# Editing a nanobody against a P-II protein

An arginine on a helix of nitrogen regulatory protein P-II, from Leptonema illini, is the landmark of this site: the starting nanobody surrounds it with aromatic rings, polar groups and an opposite charge.

Target sequence: MKKIEAYIRPFKLEELKKELLALGVSELRFFPVQEWSEVHVQEFYRGTVFEVDFVTRTVLMLLVEDEAVERVIRVIQNLCSTGSRQESGEGDGRVLVIPVEREVRL

Starting nanobody: QVKLEESGGGLVQAGGSLRLSCAASGSISRITAIGWFRQAPGKEREFVADILWSNDRTYYADSVKGRFTIYRDNYKNTVYLQMNSLKPEDTAVYYCNALRRGRVGGYWGQGTQVTVSS

In silico complex, binder last:
């Protein structure tokens, strides 16, 4: 069993939820985060470059069986990765795959 | 219970084509996706392609994108993998896997051998 932790652009959440439900994922957890970095991110706005020190992401968390891991990652990549767009200086986020040694339900 | 039966494997020359079939039977009402995985000798099993039951959306591994096509036919219980422009590195045992709703693991077929010669 694995825990998937996806850091995505907030506006992608609703589309991703729909596709994950279609894949058969029965429950999700999500919350907003701010990602701060010492390396400032430069933004371009109307011909002016300015710096910001944080990026807003949505964190999405789910538990999946091992055979579902690559399927979930593929869905997330398809919906959340722009790949060829780097004009914002922002990444599209990231996905962590974390082994779950044990789950105990209350 | 779900039973998956793969067929259509074989020996083919590089650049050739092959079509794999995965027939699902049994308690299939809870299936949400059927996909293909492959395992080459000495390697881990890797994802190849997927098709989602509710919306027919398809997903591919980067290594096969543009060469392989996954689709369902009129049976709705059979999934095909059309493999074109085959390369020797596509040589593997191909398994279909049916994913069910929830976090319950999927069901595996027995596998079918695909061998691509130079």
């Amino acid at each position: 069993m694995k825990k998937i932790e996806a850091y995505i652009r907030p506006f992608k959440l609703e589309e991703l939820k729909k596709e994950l439900l279609a894949l058969g994922v029965s429950e999700l957890r999500f919350f907003p985060v701010q990602e701060w970095s010492e390396v400032h991110v430069q933004e371009f706005y109307r011909g002016t470059v300015f710096e910001v020190d944080f990026v807003t992401r949505t964190v999405l968390m789910l538990l999946v069986e091992d055979e579902a891991v690559e399927r979930v990652i593929r869905v997330i990549q398809n919906l959340c990765s722009t790949g060829s767009r780097q004009e914002s200086g922002e990444g599209d986020g990231r996905v962590l795959v974390i082994p779950v040694e044990r789950e105990v339900r209350l | 219970q779900v039973k998956l039966e793969e067929s259509g494997g074989g020996l083919v020359q590089a650049g050739g084509s092959l079509r794999l079939s995965c027939a699902a039977s049994g308690s299939i009402s809870r299936i949400t996706a059927i996909g293909w995985f492959r395992q080459a000798p000495g390697k881990e099993r890797e994802f190849v392609a997927d098709i989602l039951w509710s919306n027919d959306r398809t997903y591919y591994a980067d290594s096969v994108k543009g060469r392989f096509t996954i689709y369902r036919d009129n049976y709705k219980n059979t999934v095909y993998l059309q493999m074109n422009s085959l390369k020797p590195e596509d040589t593997a045992v191909y398994y279909c896997n049916a994913l069910r709703r929830g976090r319950v693991g999927g069901y595996w077929g027995q596998g079918t051998q695909v061998t691509v010669s130079s």

Every structure and binding outcome here is a computational prediction, not a measurement. Numbering is sequential along each chain, with no antibody scheme.

The arginine is the target's R71, met by the binder's F37, F47, D50, N97 and L99. The binder's CDR2 loop faces target E19, while CDR3 reaches target G24. Edited residues always belong to the binder, and the residues they touch to the target.

1. What does R57N + L99Q + R100H do, given that R57 forms a salt bridge with target E19, L99 rests on L23 and R71, and R100 grazes G24? It is predicted to destabilize the complex severely. No reliable pose emerges, so the cause is unclear, though polar glutamine may suit target L23 less than leucine does.

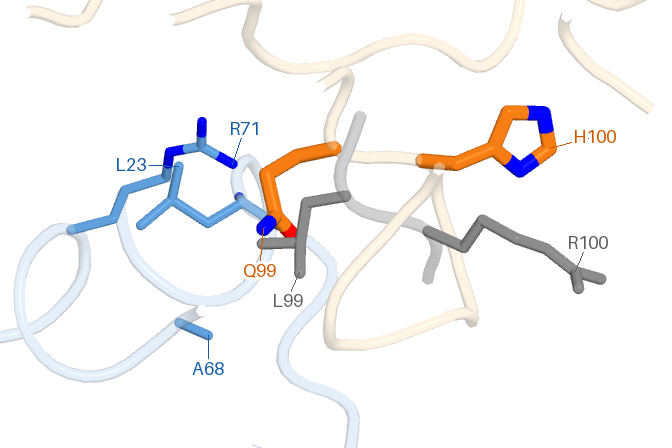
L99Q + R100H near target L23, A68 and R71, with old side chains gray, new ones orange and target residues blue. These views use one predicted model apiece and draw its polar contacts as dashes; the text counts only contacts that most of the models share.

2. How does S54A + G105K fare, where S54 skims target A22 and G105 brushes E65 and E67? It outperforms the start in silico and is kept. A54 settles against A22, plausibly a good match of methyl groups. K105 remains peripheral, although its positive charge may complement the nearby glutamates.

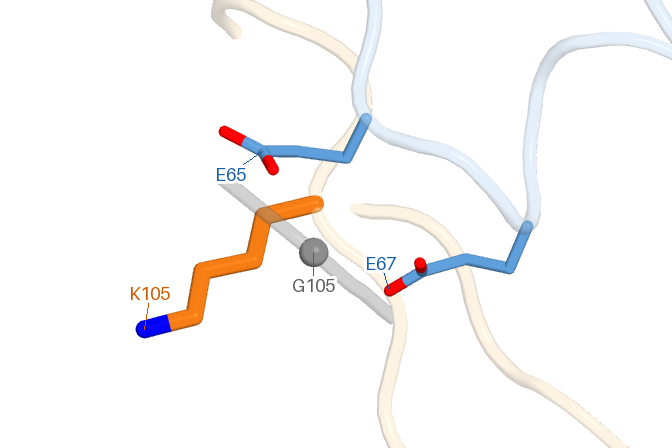
G105K beside target E65 and E67.

3. What follows from W53L + V104M, when W53 has no lasting contact and V104 sits on target V25 and A68? This is a better predicted binder and becomes the best design so far. L53 also lacks a steady partner, but M104 adds target L23, G24 and V64. Fuller coverage of this nonpolar patch is the likely gain, though neither edit is tested alone.

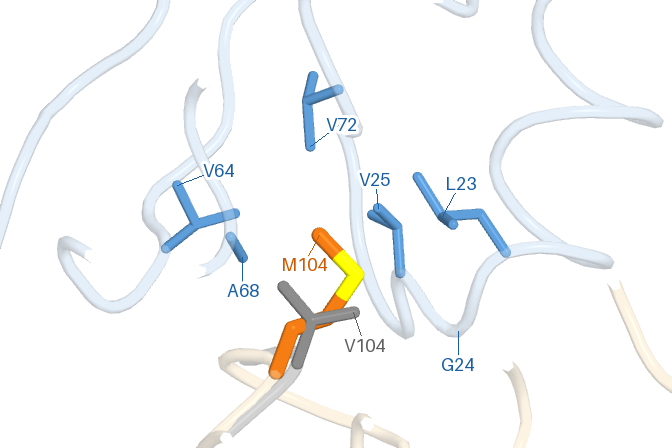
V104M among target L23, G24, V25, V64 and A68.

4. What about T32L + N97Q, where T32 in CDR1 hydrogen-bonds to the target's L23 backbone and N97 to R71? The variant greatly underperforms the best design so far in silico, and its placement is uncertain. Leucine lacks threonine's hydroxyl and glutamine is longer than asparagine, so either could upset a close polar fit.

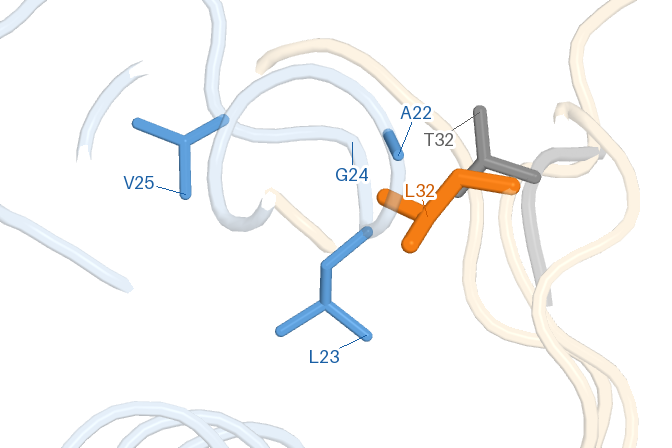
T32L laid onto the earlier design's pose, near target A22, L23 and G24.

5. Where does Y59M + N97Q + G102S lead? Y59 hydrogen-bonds to target E19 and lies along R74, V75 and N78, while N97 bonds to R71 and G102 pairs backbones with G24. The result is a far poorer predicted binder. Q97 and S102 keep those bonds, and S102 adds one to target S26, but M59 leaves E19 and N78. Binder L52 and N55 also lose E19, suggesting a wider loosening of CDR2.

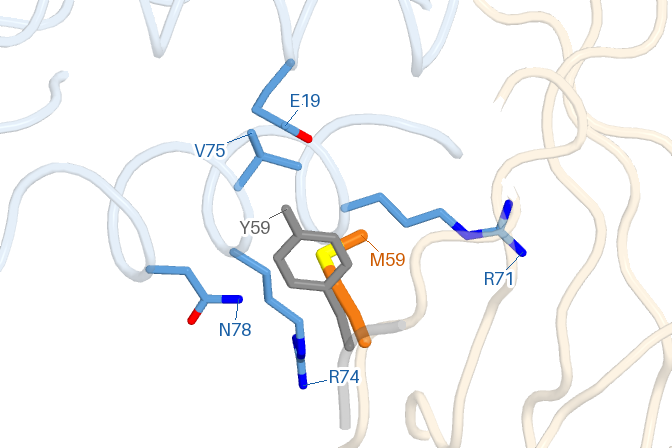
Y59M with target E19, R74, V75 and N78.

6. How does the complex respond to L52I + R57N + M104L, with L52 against target E19, A22 and L23, R57 paired with E19, and M104 on the nonpolar patch? The step is predicted to stabilize it, and all three edits carry forward. I52 and L104 keep the same partners, N57 replaces the salt bridge with a hydrogen bond, and binder W108 gains a bond to target E67. Leucine may fill the patch with less flexibility than methionine, but the credit cannot be divided.

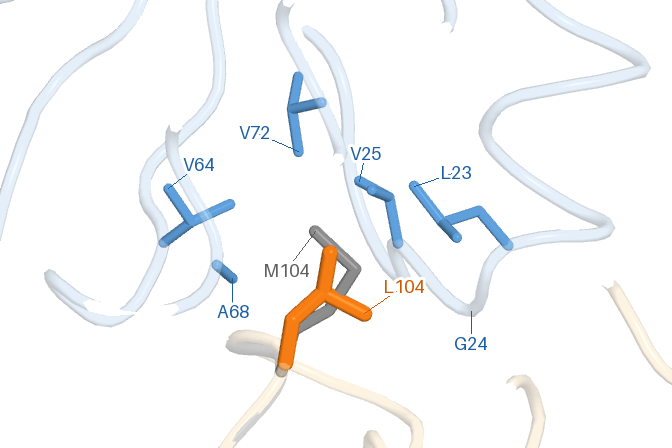
M104L among target L23, V25, V64 and A68.

7. What happens with T32E + L104Q, which replaces the threonine bonded to target L23 and the leucine on the patch? It underperforms in silico. E32 still touches L23 and G24 but loses the hydrogen bond, and Q104 leaves the patch, only brushing target E65. An amide is probably ill suited to that greasy surface.

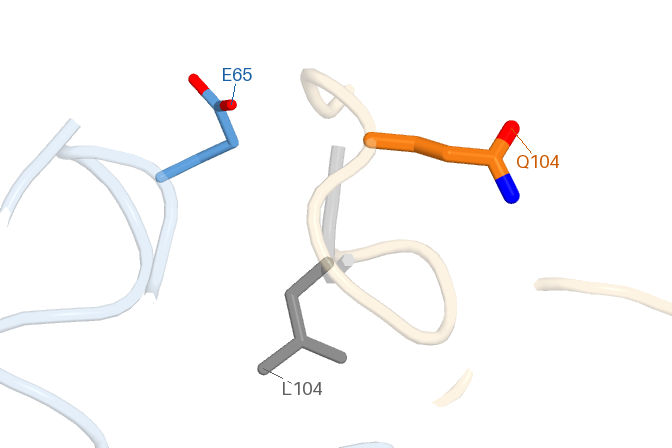
L104Q near target E65, with the old binder laid onto the new pose.

8. What comes of D50E + Y59L + R101L, when D50 pairs with target R71, Y59 bonds to E19 and R101 leans on G24? It is a poorer predicted binder. E50 keeps the salt bridge and L101 stays on G24, but L59 loses E19, and the backbone of binder N97 lets go of R71. The longer acid may shift that arginine.

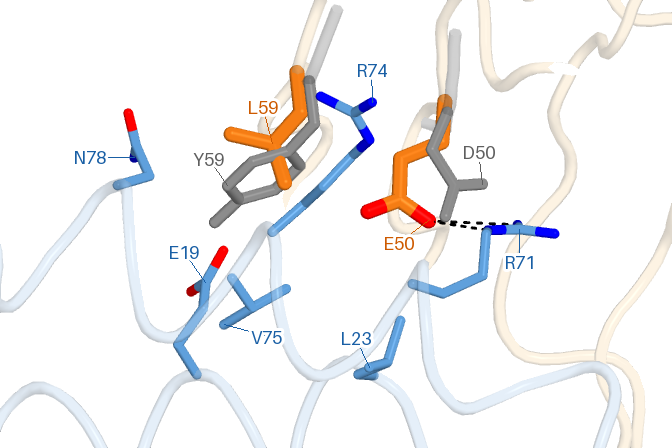
D50E + Y59L with target E19, R71, R74 and V75.

9. How does N55V + L104I compare, given N55's hydrogen bond to target E19 and L104's spread across the patch? It is predicted to destabilize the complex markedly. V55 cannot make that bond and touches target A22 instead, while I104 misses L23 and V64. Isoleucine branches nearer the backbone than leucine, so shape may matter here as well as greasiness.

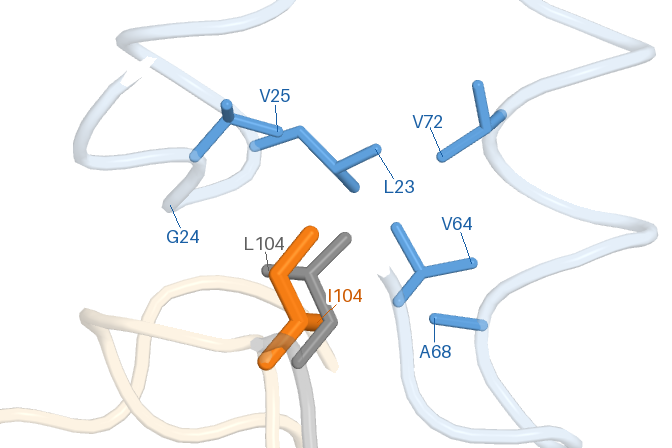
L104I among target L23, V25, V64 and A68.

10. What is the effect of I52W + L104P, with I52 lying against target E19, A22 and L23, and L104 covering the patch? In silico it underperforms by a wide margin, yielding no trustworthy pose. Tryptophan could crowd the target helix, and proline could distort CDR3.

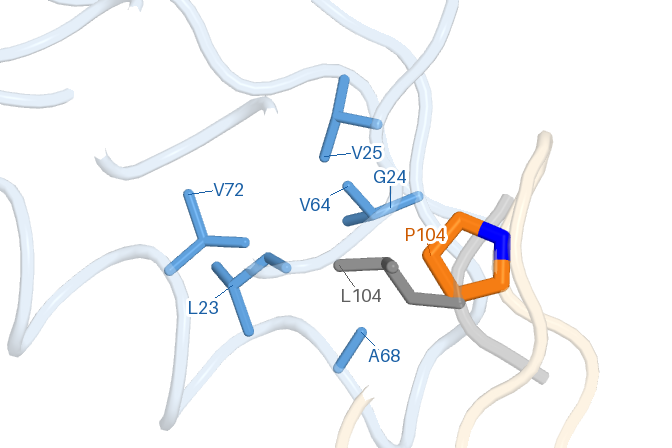
L104P with target L23, V25, V64 and A68.

11. What if T32W + N97E replaces the residues that hydrogen-bond to target L23 and R71? A much poorer predicted binder results, with no dependable contacts to inspect. An acid near R71 looks complementary, but binder D50 already supplies one, and tryptophan may be too large for threonine's place.

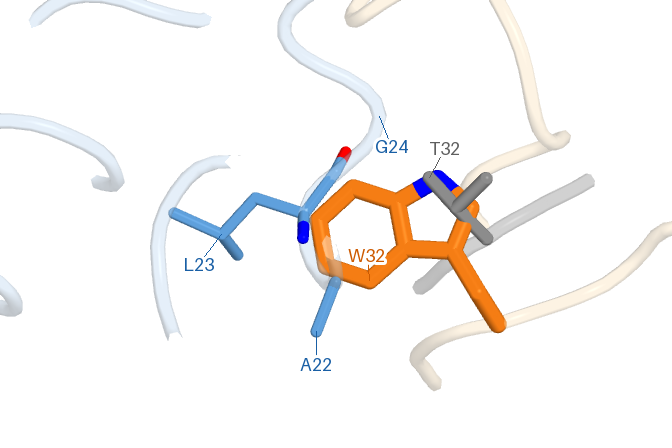
T32W near target A22, L23 and G24.

12. What does A54W + Y59S + R103L bring? A54 now only skims target A22, Y59 spans E19, R74, V75 and N78, and binder R103 touches target L63, pairs backbones with E65 and forms a salt bridge with target E103. The step is predicted to destabilize the complex greatly. W54 bonds to A22's backbone and L103 adds target M1 and V64, but the salt bridge goes, S59 merely grazes R74, and binder I52 and N55 lose E19. These losses apparently outweigh the gains.

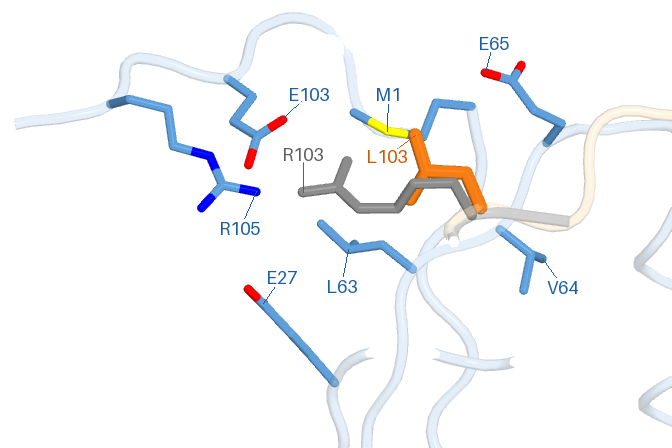
R103L with target M1, L63, V64, E65 and E103.

13. How does T32I + A33R turn out, where T32 bonds to target L23 and A33 lightly touches L23 and R71? It heavily underperforms in silico and cannot be placed reliably. Isoleucine keeps threonine's branching without its hydroxyl, and the new arginine may crowd or repel target R71.

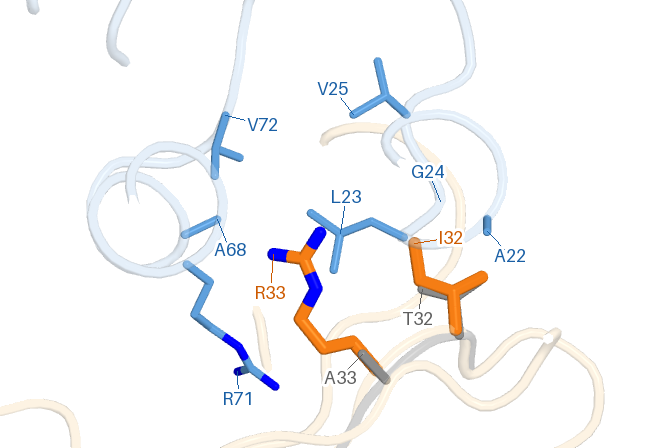
T32I + A33R laid onto the earlier design's pose, near target L23, G24 and R71.

14. What about D50N + Y59M, which alters the salt-bridge partner of target R71 and the tyrosine bonded to E19? Predicted binding is about unchanged, and the edits are not kept. N50 hydrogen-bonds to R71, while M59 gives up E19 and lies against R71, R74 and V75. In this combination, a neutral bond and a long nonpolar side chain seem to be adequate substitutes.

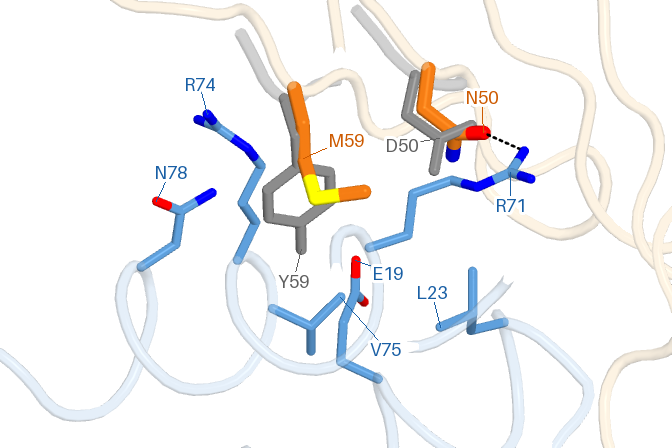
D50N + Y59M with target E19, R71, R74 and V75.

15. Where does T32W + R103N lead, given T32's bond to target L23 and binder R103's salt bridge with target E103? It gives a far poorer predicted binder, with no credible pose. Losing the charge pair may contribute, though bulk and a missing hydroxyl at position 32 are again suspects.

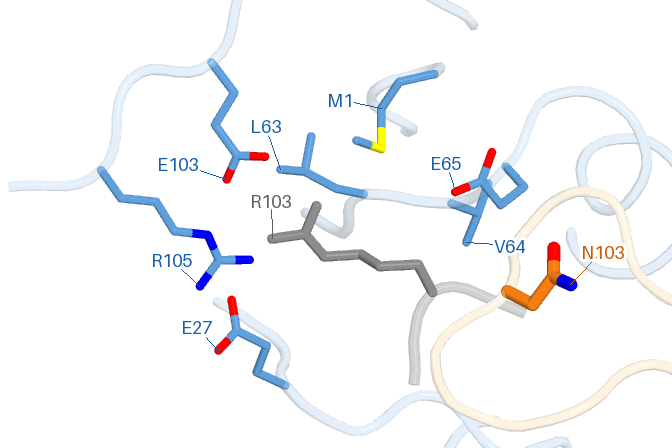
R103N laid onto the earlier design's pose, near target L63, E65 and E103.

16. How does I52Y + K105G fare, when I52 touches target E19, A22 and L23, and K105 just reaches E65? It is predicted to destabilize the complex sharply. Y52 adds target V75 and G105 stays peripheral, but binder L99 loses target L23 and L104 loses V64. The ring may displace CDR3, although these modest changes do not fully explain so large a drop.

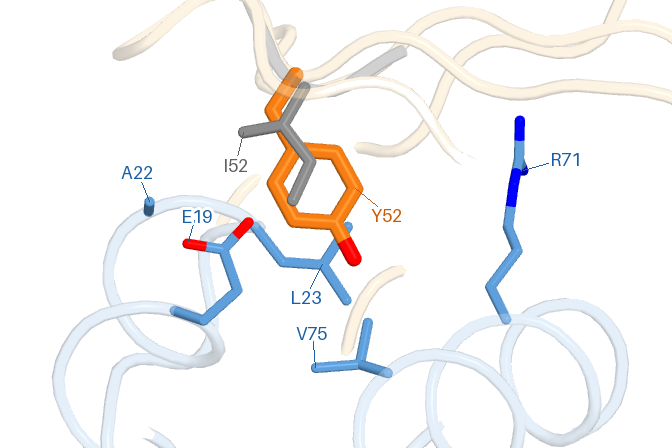
I52Y with target E19, A22, L23 and V75.

17. What does I52K + K105H do at those same positions, one against the target's E19 helix and the other near E65? The variant underperforms greatly in silico. H105 still only brushes E65, while K52 loses E19 despite its opposite charge. Binder N55 and Y59 lose their bonds to E19 and N57 no longer rests against it, suggesting that lysine disrupts this polar cluster.

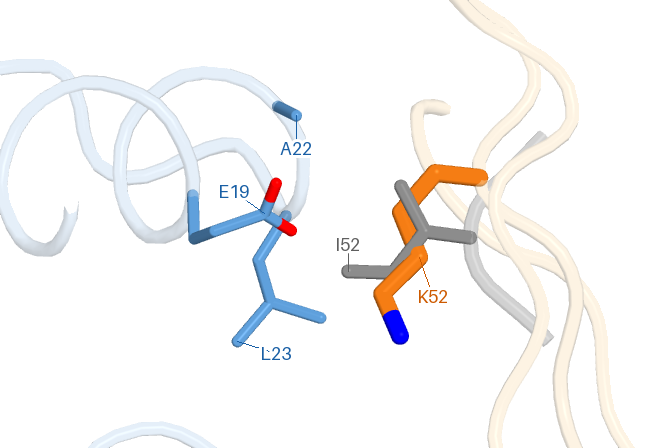
I52K beside target E19, A22 and L23.

The best design overall comes from step 6 and is a far better predicted binder than the start. It carries L52I + W53L + S54A + R57N + V104L + G105K, and its interface is modelled with confidence.

Final nanobody: QVKLEESGGGLVQAGGSLRLSCAASGSISRITAIGWFRQAPGKEREFVADIILANDNTYYADSVKGRFTIYRDNYKNTVYLQMNSLKPEDTAVYYCNALRRGRLKGYWGQGTQVTVSS

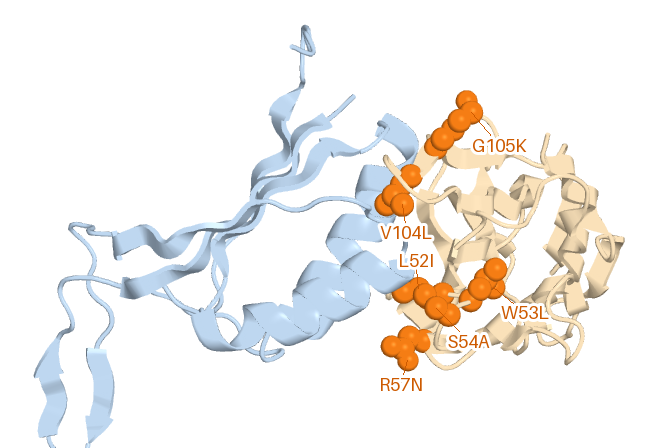
The whole final complex, with the target pale blue, the binder pale orange and side chains that differ from the start as orange spheres.

What does this target want from a binder? The predictions favor enclosing target R71 with binder F37, F47 and L99, alongside short polar side chains at 50 and 97; the charge at 50 appears negotiable. Around target E19, they favor hydrogen-bond donors such as binder N55 and N57, a medium aliphatic residue at 52, and a side chain at 59 long enough to lie along target R74 and V75.

At the target's L23 to V25 stretch, they favor the small hydroxyl-bearing T32 of the binder, backbone pairing through G102, and leucine or methionine at 104 to reach across to target V64 and A68. Binder R103 adds a salt bridge to target E103.

The predictions disfavor designs that replace T32, put an aromatic residue or lysine at 52, lose N55's hydrogen bond, lengthen N97, or place glutamine, proline or isoleucine at 104. Since every step combines edits, each of these preferences remains an inference.